# Side-chain changes in a minibinder against an LprI-like protein

The target is the lysozyme inhibitor LprI-like N-terminal domain-containing protein from Pseudomonadota.

Target sequence: MKKTIIFCWLFLSSISYAFAVDCNNAMTQGDMNYCAGEEYKKVDKKLNQIYKEILKHISDEQEKVNLLKKSQNLWIKYRDADCEFRSSGVYGGSVYPMILLMCLTEKTEERIKEFEAMLKCEEGDSSCPFIIKTQNLD

Starting binder sequence: NELRELATKFLDRLRELAEENKDNKDALRGYAKFRRQNLEKLEPKMAGDEDDAKFIKRIMEQFEEVVYEYLYKQ

Computed backbone of the complex, before any changes:
């Protein structure tokens, strides 16, 4: 009989003691790195939410769905590569995670703004890839 | 005043980080950016009192003077 069940129970109990960092008062490099990570998670979640909203608006136009998915996948690769390049001046330093994550956050916020602008497109604007549909909610 | 003390701590921490990293402008720019965001989040919390608003504005001015001194002053 293995003791795996007991070990898993104790492991789950230990999870409840996770350290809480106050990101309104981050002073150490470890705390600054952590808080930059939390900010990135927040903006990444927002990006995914607005991306899904756009997919919903174009869901009946498979060609546009495919183009958006391709564009977004390439944009993610670009974001990651460019931020690695821009943070390369601090490679190996304890500040590196903070600077990398702040770059990722900043670029993700720019992409969110691009998507938000698309959601504000009005009929007749030829520069817009789609126009918001009412989904026949009336 | 807890918000004033925190704003002063952010500025003081920037001074420390700037001196520790005076030969690494990439690190210094990163620290300045991080701490500026801290002050920008505090500013609206202090806007409701005229004296607090003046205090945070003065802190933010001093902050940018430190950044200029370490990154751009000859």
């Amino acid at each position: 009989m293995k003791k795996t069940i007991i070990f898993c129970w104790l492991f789950l109990s230990s999870i409840s003691y996770a350290f809480a960092v106050d990101c309104n008062n981050a002073m150490t490099q470890g705390d600054m790195n952590y808080c930059a990570g939390e900010e990135y998670k927040k903006v990444d979640k927002k990006l995914n939410q607005i991306y899904k909203e756009i997919l919903k608006h174009i869901s009946d136009e498979q060609e546009k769905v495919n183009l958006l998915k391709k564009s977004q996948n390439l944009w993610i690769k670009y974001r990651d590569a460019d931020c690695e390049f821009r943070s390369s001046g601090v490679y190996g330093g304890s500040v590196y995670p903070m600077i990398l994550l702040m770059c990722l956050t900043e670029k993700t916020e720019e992409r969110i703004k691009e998507f938000e602008a698309m959601l504000k497109c009005e009929e007749g604007d030829s520069s817009c890839p789609f126009i918001i549909k009412t989904q026949n909610l009336d | 005043n807890e918000l004033r003390e925190l704003a002063t701590k952010f500025l003081d921490r920037l001074r420390e980080l700037a001196e520790e990293n005076k030969d690494n402008k990439d690190a210094l720019r990163g620290y300045a950016k991080f701490r500026r965001q801290n002050l920008e989040k505090l500013e609206p919390k202090m806007a409701g009192d005229e004296d607090d608003a003046k205090f945070i504005k003065r802190i933010m001015e001093q902050f940018e003077e430190v950044v200029y001194e370490y990154l751009y002053k000859q």

All structures and binding outcomes here are computed predictions, and none has been measured in an assay.

## Variant 1: F10S/Y31N

In the starting binder, F10 on helix 1 rests against target M27, while Y31 on helix 2 hydrogen-bonds to target Q29 and packs against Q29, M32, V95 and M98. Applied to this binder, F10S/Y31N is predicted to be highly detrimental to binding, and the start remains the current lead. No reliable binding pose emerges. Replacing both rings with small polar groups probably removes too much hydrophobic surface, though neither change can be blamed alone.

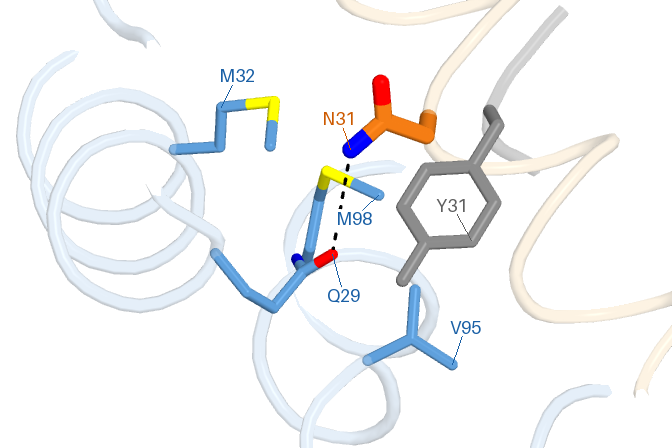
Y31N beside target Q29, M32, V95 and M98, with the old side chain gray, the new one orange and target residues blue. These views use one predicted model apiece and draw its polar contacts as dashes; a bond that most other predictions lack is treated as absent in the text.

## Variant 2: D26L/Y31H

Binder D26, on helix 2, lies against target G89, and Y31 spans target Q29, M32, V95 and M98. The double substitution is neutral with respect to predicted affinity and is not kept. L26 reaches target S87, G89, V90 and I99, and binder F34 adds target A26 and C35. H31 retains target V95 and M98 but loses Q29 and M32. The leucine's broader packing may offset what the smaller ring gives up.

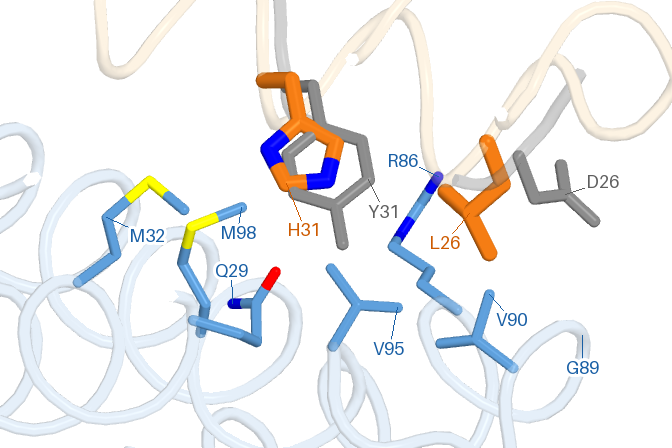
D26L and Y31H with target Q29, M32, G89, V90, V95 and M98.

## Variant 3: L17W

Binder L17, on helix 1, only grazes target M32. L17W is unfavorable for modelled binding relative to the current lead. The tryptophan merely brushes target Q29, while binder Y31 loses its hydrogen bond and packing there. Binder R13 also loses its hydrogen bond to the target M27 backbone, although binder R35 gains one. The bulky ring seems to disturb its neighbors while offering little itself.

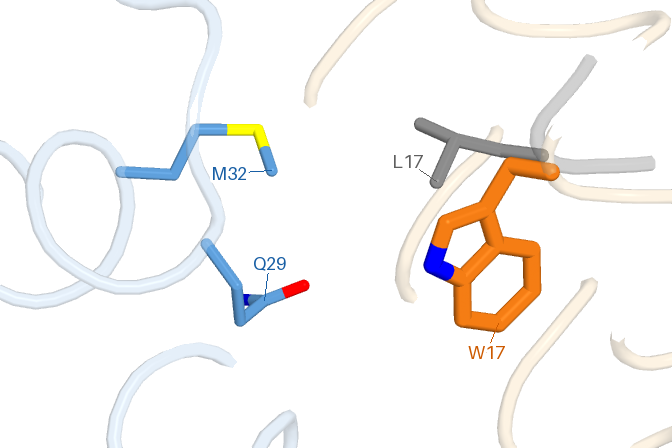
L17W near target Q29 and M32.

## Variant 4: F34Y

On helix 2, binder F34 sits among target M32, M98 and M102. F34Y is predicted to be neutral for binding the target, so the lead stands. Tyrosine meets the same methionines, suggesting that the ring does the work against these flexible, nonpolar side chains and the hydroxyl is simply tolerated.

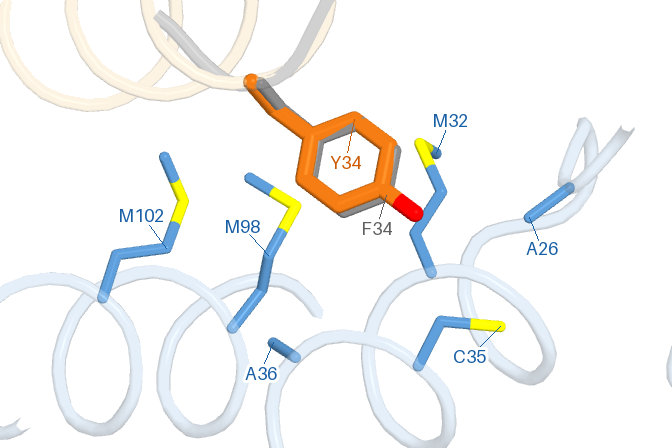
F34Y with target residues including M32, M98 and M102.

## Variant 5: N24V/Q37I

Binder loop residue N24 has marginal contact with target V90, as does helix 2 residue Q37 with target M102. The N24V/Q37I substitution sharply reduces predicted affinity and is dropped. The binder can no longer be placed with confidence, which the faint original contacts do not explain. Asparagine often supports turns that branched valine fits poorly, so loop shape may matter, but Q37I could also contribute.

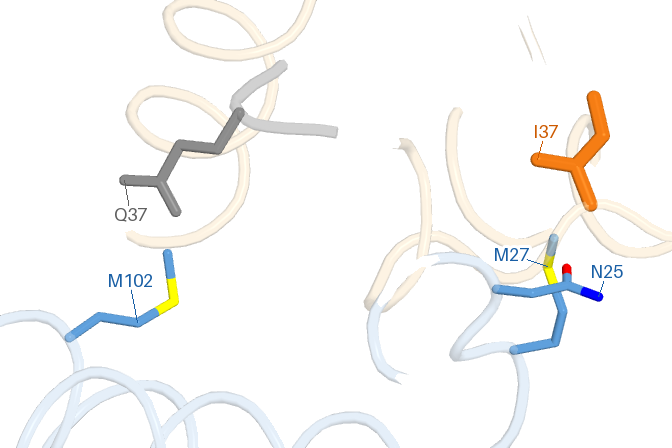
Q37I, superimposed on the current lead's pose, with target N25, M27 and M102.

## Variant 6: G30F

Binder G30, on helix 2, is just within reach of target M98, I99 and M102. G30F is unfavorable for computed binding and is set aside.

The ring packs against target I99, M102, C103 and E106, and the binder shifts. Salt bridges form from binder D26 to target R86 and from binder R29 to target E106, and binder R35 meets target M32. However, binder R13 leaves target M27, and binder Y31 loses its hydrogen bond to target Q29. Glycine probably permits a close approach of the helix that is worth more than the added contacts.

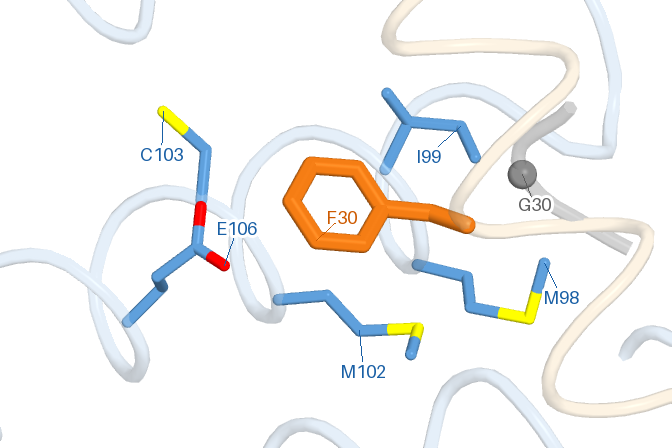
G30F with target M98, I99, M102, C103 and E106.

## Variant 7: R13I

Binder R13, on helix 1, lies along target M27 and hydrogen-bonds to its backbone. Applied to the current lead, R13I is predicted to be detrimental to binding. Isoleucine still packs against M27, and binder F34 gains target A26. The likely cost is the hydrogen bond, which a hydrocarbon side chain cannot donate.

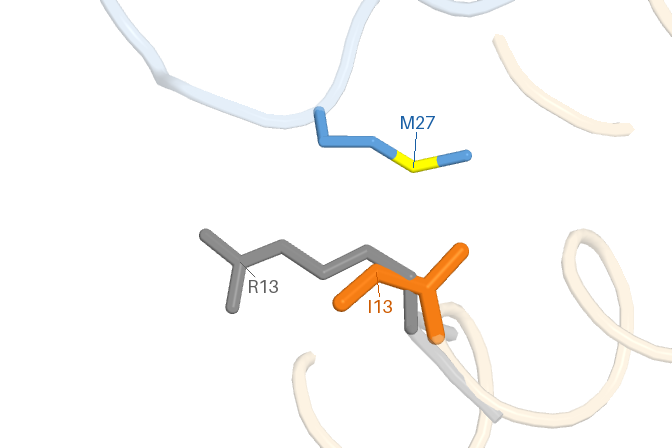
R13I beside target M27.

## Variant 8: N24H

This change affects only binder N24, the loop residue that skims target V90. The substitution greatly reduces expected affinity, leaving the lead unchanged. There is no dependable pose from which to read new contacts. Such a large effect from a peripheral residue suggests that asparagine helps shape the loop leading into helix 2.

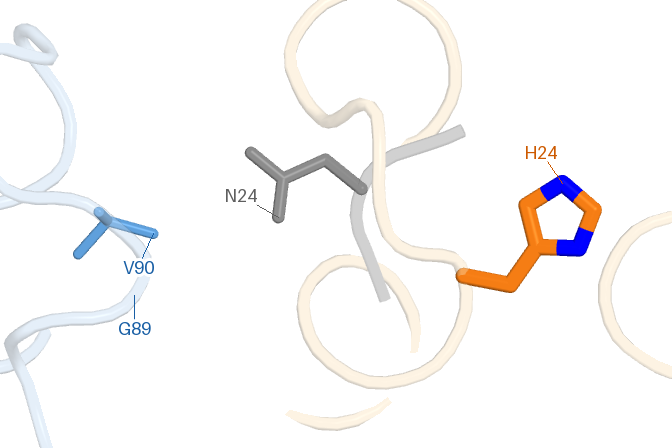
N24H, overlaid on the current lead's pose, near target G89 and V90.

## Variant 9: K9R

Binder K9, on helix 1, leans on target M27. K9R is neutral for predicted binding and is not adopted. Arginine keeps the positive charge but makes only glancing contact with target N25 and M27, so the lysine's packing probably contributes little.

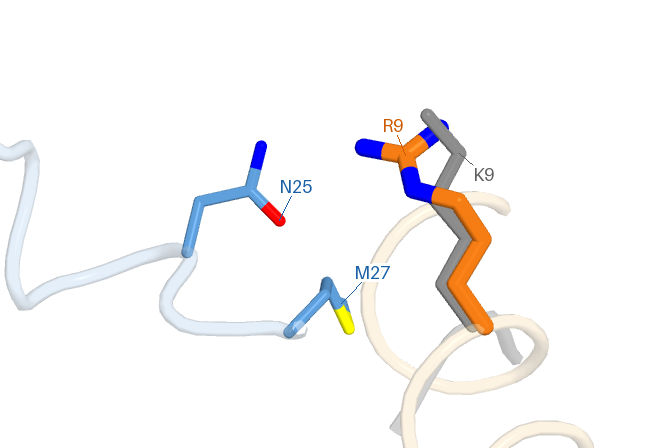
K9R with target N25 and M27.

## Variant 10: R13W/K33N

Binder R13 holds target M27 through packing and a backbone hydrogen bond. On helix 2, K33 lies against target M102 and forms a salt bridge with target E106. Together, the changes are predicted to be detrimental to binding and are discarded.

W13 touches M27 without the hydrogen bond, and the short, uncharged N33 loses the salt bridge and scarcely reaches M102. Binder L6 and F10 also lose their packing against target N25 and M27, respectively. Either change could account for the decline.

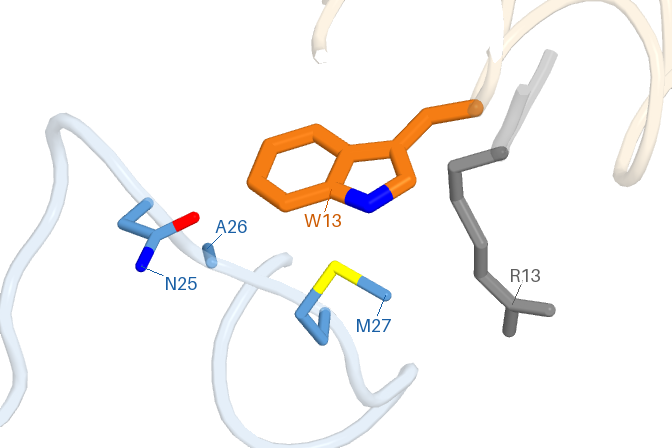
R13W with target N25, A26 and M27.

## Variant 11: N24H/N38E

Binder N24 lightly contacts target V90, and N38 on helix 2 grazes target C23. The paired substitution strongly reduces modelled affinity, and the starting design is still the lead. Again no trustworthy pose is found. Since N24H alone does the same, little can be learned about N38E beyond its failure to compensate.

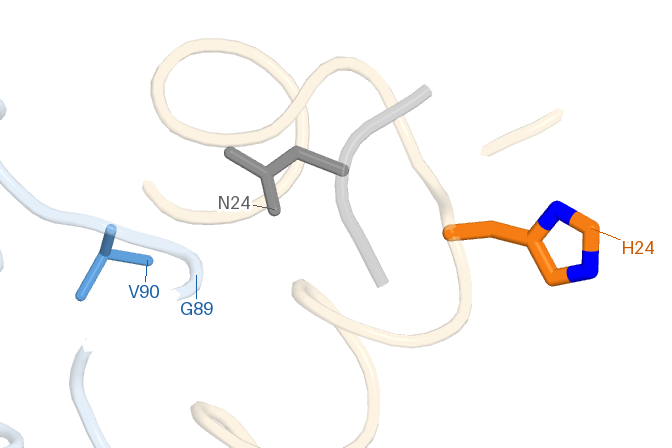
N24H, placed on the current lead's pose, with target G89 and V90.

## Variant 12: L14F

Binder L14, on helix 1, has no consistent contact with the target. L14F is favorable for predicted binding, and this variant becomes the current lead. F14 also stays off the target, but binder F34 gains packing against target A26. The larger side chain may adjust the binder's internal packing and thus how helix 2 is presented. The A26 contact is an incomplete explanation, since it also appears in variants that bring no gain.

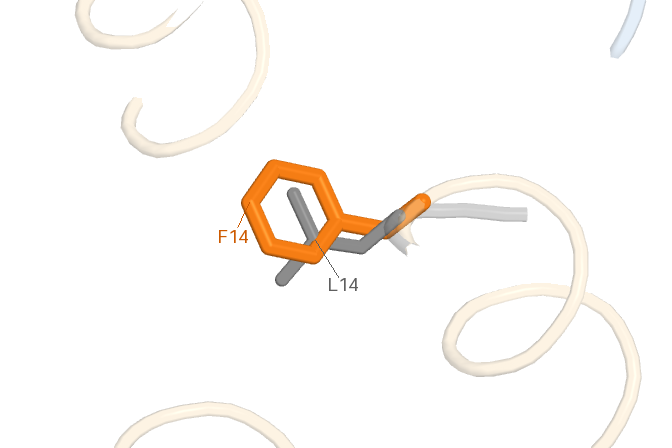
L14F, with no target residue near enough to draw.

## Variant 13: K9E/D49N

In the L14F lead, binder K9 contacts target M27, while loop residue D49 makes no lasting target contact. K9E/D49N is predicted to be neutral for binding and is not carried forward. E9 still meets M27 despite the reversed charge. Binder R13 loses its hydrogen bond to the M27 backbone, so that bond may be only part of the arginine's value.

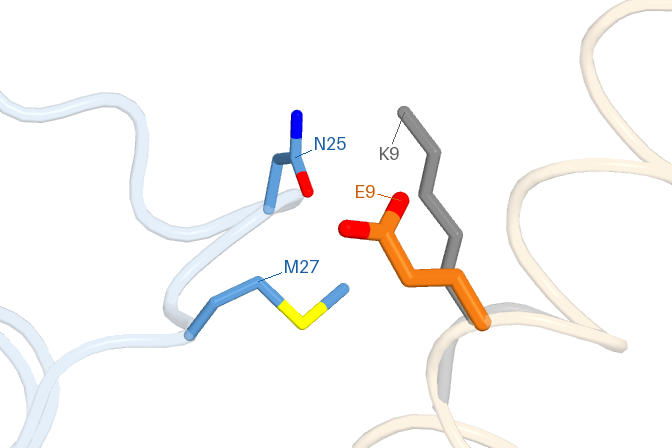
K9E beside target N25 and M27.

## Variant 14: Q74N

Q74, the binder's last residue, does not steadily engage the target. The Q74N substitution leaves computed affinity about the same, and the lead holds. The shorter amide is likewise uninvolved, as seems reasonable for a chain end outside the interface.

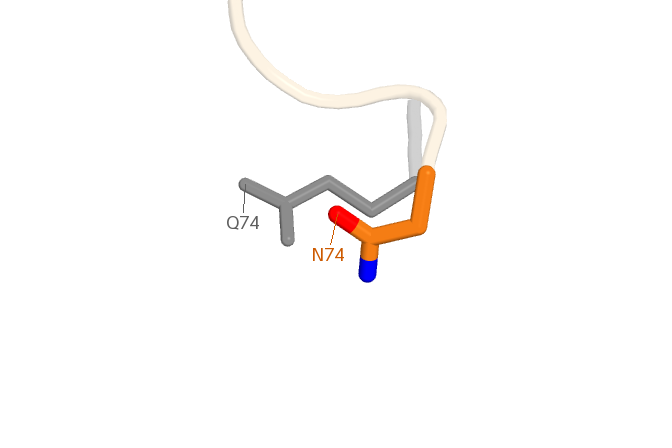
Q74N, with no target residue in drawing range.

## Variant 15: D12E

Binder D12 sits on helix 1 without a regular target partner. D12E is neutral for modelled binding and is not retained. Glutamate finds no partner either, and preserving the charge probably leaves this surface much as it is.

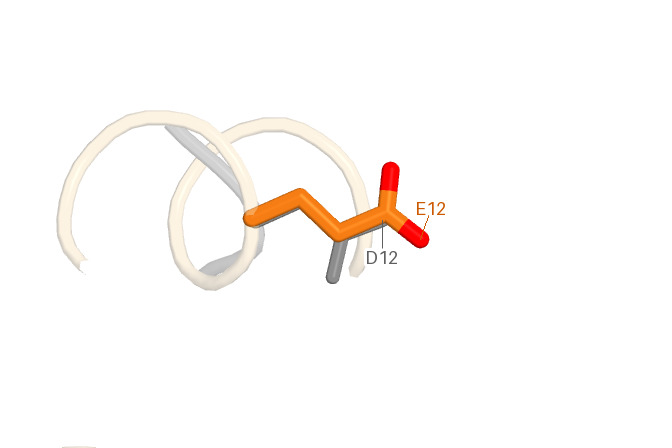
D12E, with no target residue close enough to show.

## Variant 16: R35F/N38M

On helix 2 of the current lead, R35 hydrogen-bonds to the backbone of target A26, and N38 has no persistent target contact. R35F/N38M is predicted to be beneficial for binding, and both changes join L14F in the lead.

F35 gives up the hydrogen bond and packs against target M32, while M38 reaches target N24. Binder K9 and F34 lose their packing against target M27 and A26, respectively. Extending the nonpolar face of helix 2 plausibly outweighs these losses, although the gain cannot be assigned to either change alone.

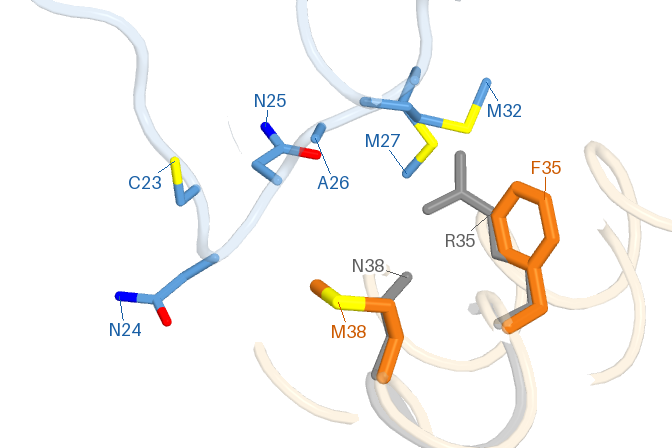
R35F and N38M with target C23, N24, N25, A26, M27 and M32.

## Variant 17: K9Y

Binder K9 now only brushes target M27. The K9Y substitution greatly reduces predicted affinity and is rejected. Tyrosine settles against M27 and binder L17 gains target M32, but binder F10 and R13 both lose their packing against M27. Given that arginine and glutamate are tolerated here in earlier leads, the rigid ring may be crowding out more useful neighbors.

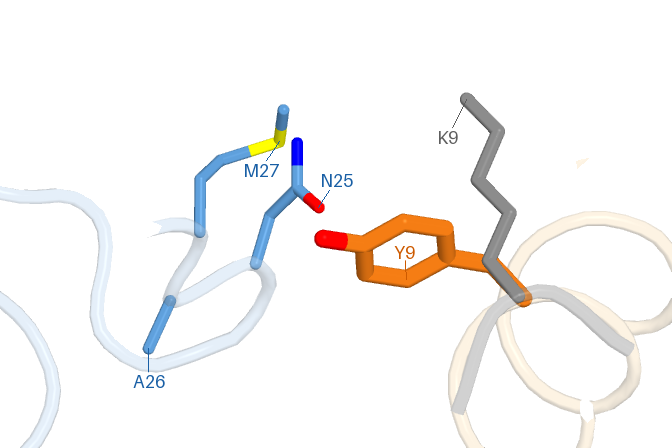
K9Y with target N25, A26 and M27.

## Variant 18: R13V/D26S

Binder R13 packs against target M27 and bonds to its backbone, while binder D26 touches target G89. R13V/D26S is unfavorable for predicted binding, so the lead is unchanged. S26 keeps the G89 contact, but V13 hardly reaches M27. Binder K9 regains target M27, and binder L6 loses target N25. Losing the arginine is the likelier cause, in line with its other replacements, though D26S is not tested separately.

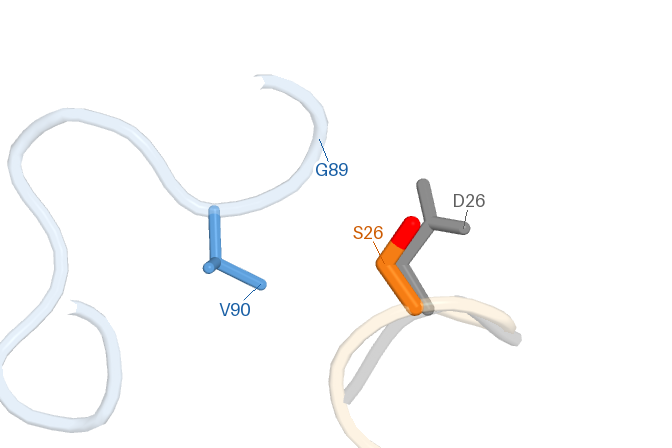
D26S near target G89 and V90.

## Final design: L14F/R35F/N38M

The best design overall is variant 16. It is predicted to bind far better than the start, and its interface is modelled with confidence.

Final binder sequence: NELRELATKFLDRFRELAEENKDNKDALRGYAKFFRQMLEKLEPKMAGDEDDAKFIKRIMEQFEEVVYEYLYKQ

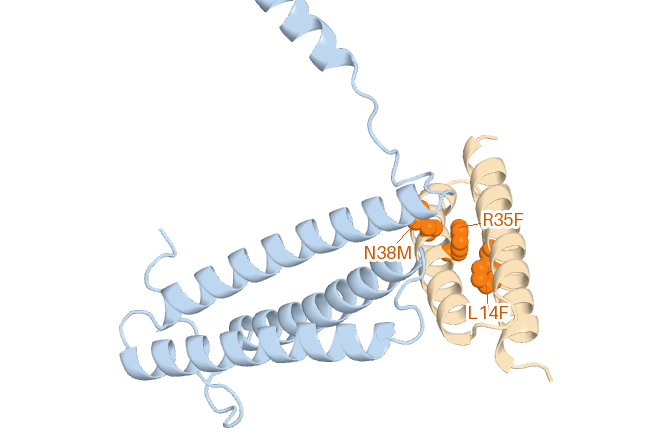
The final complex, with the target pale blue, the binder pale orange and side chains that differ from the start as orange spheres.

## What this target wants from a binder

The predictions favor a largely nonpolar helix 2 facing the target's methionine-rich surface. Binder Y31, F34 and F35 gather around target M32, with Y31 also reaching Q29, V95 and M98, and F34 reaching M98 and M102. Tyrosine serves about equally at position 34. Binder F35 and M38 are favored as a pair, with the methionine against target N24. Binder K33 supplies a long, positive side chain for target E106, and D26 contacts target G89 from a position that may accept other residues.

On helix 1, the predictions favor keeping hydrophobic L6 and F10 against the target loop bearing N25 and M27. Arginine is preferred at position 13, where it can both pack and donate a hydrogen bond. Phenylalanine at 14 appears to help indirectly.

They argue against bulky rings at binder positions 9, 17 and 30, against replacing N24 or R13, and against making F10 and Y31 both small and polar. Conservative changes at positions 12 and 74, outside the interface, make little predicted difference.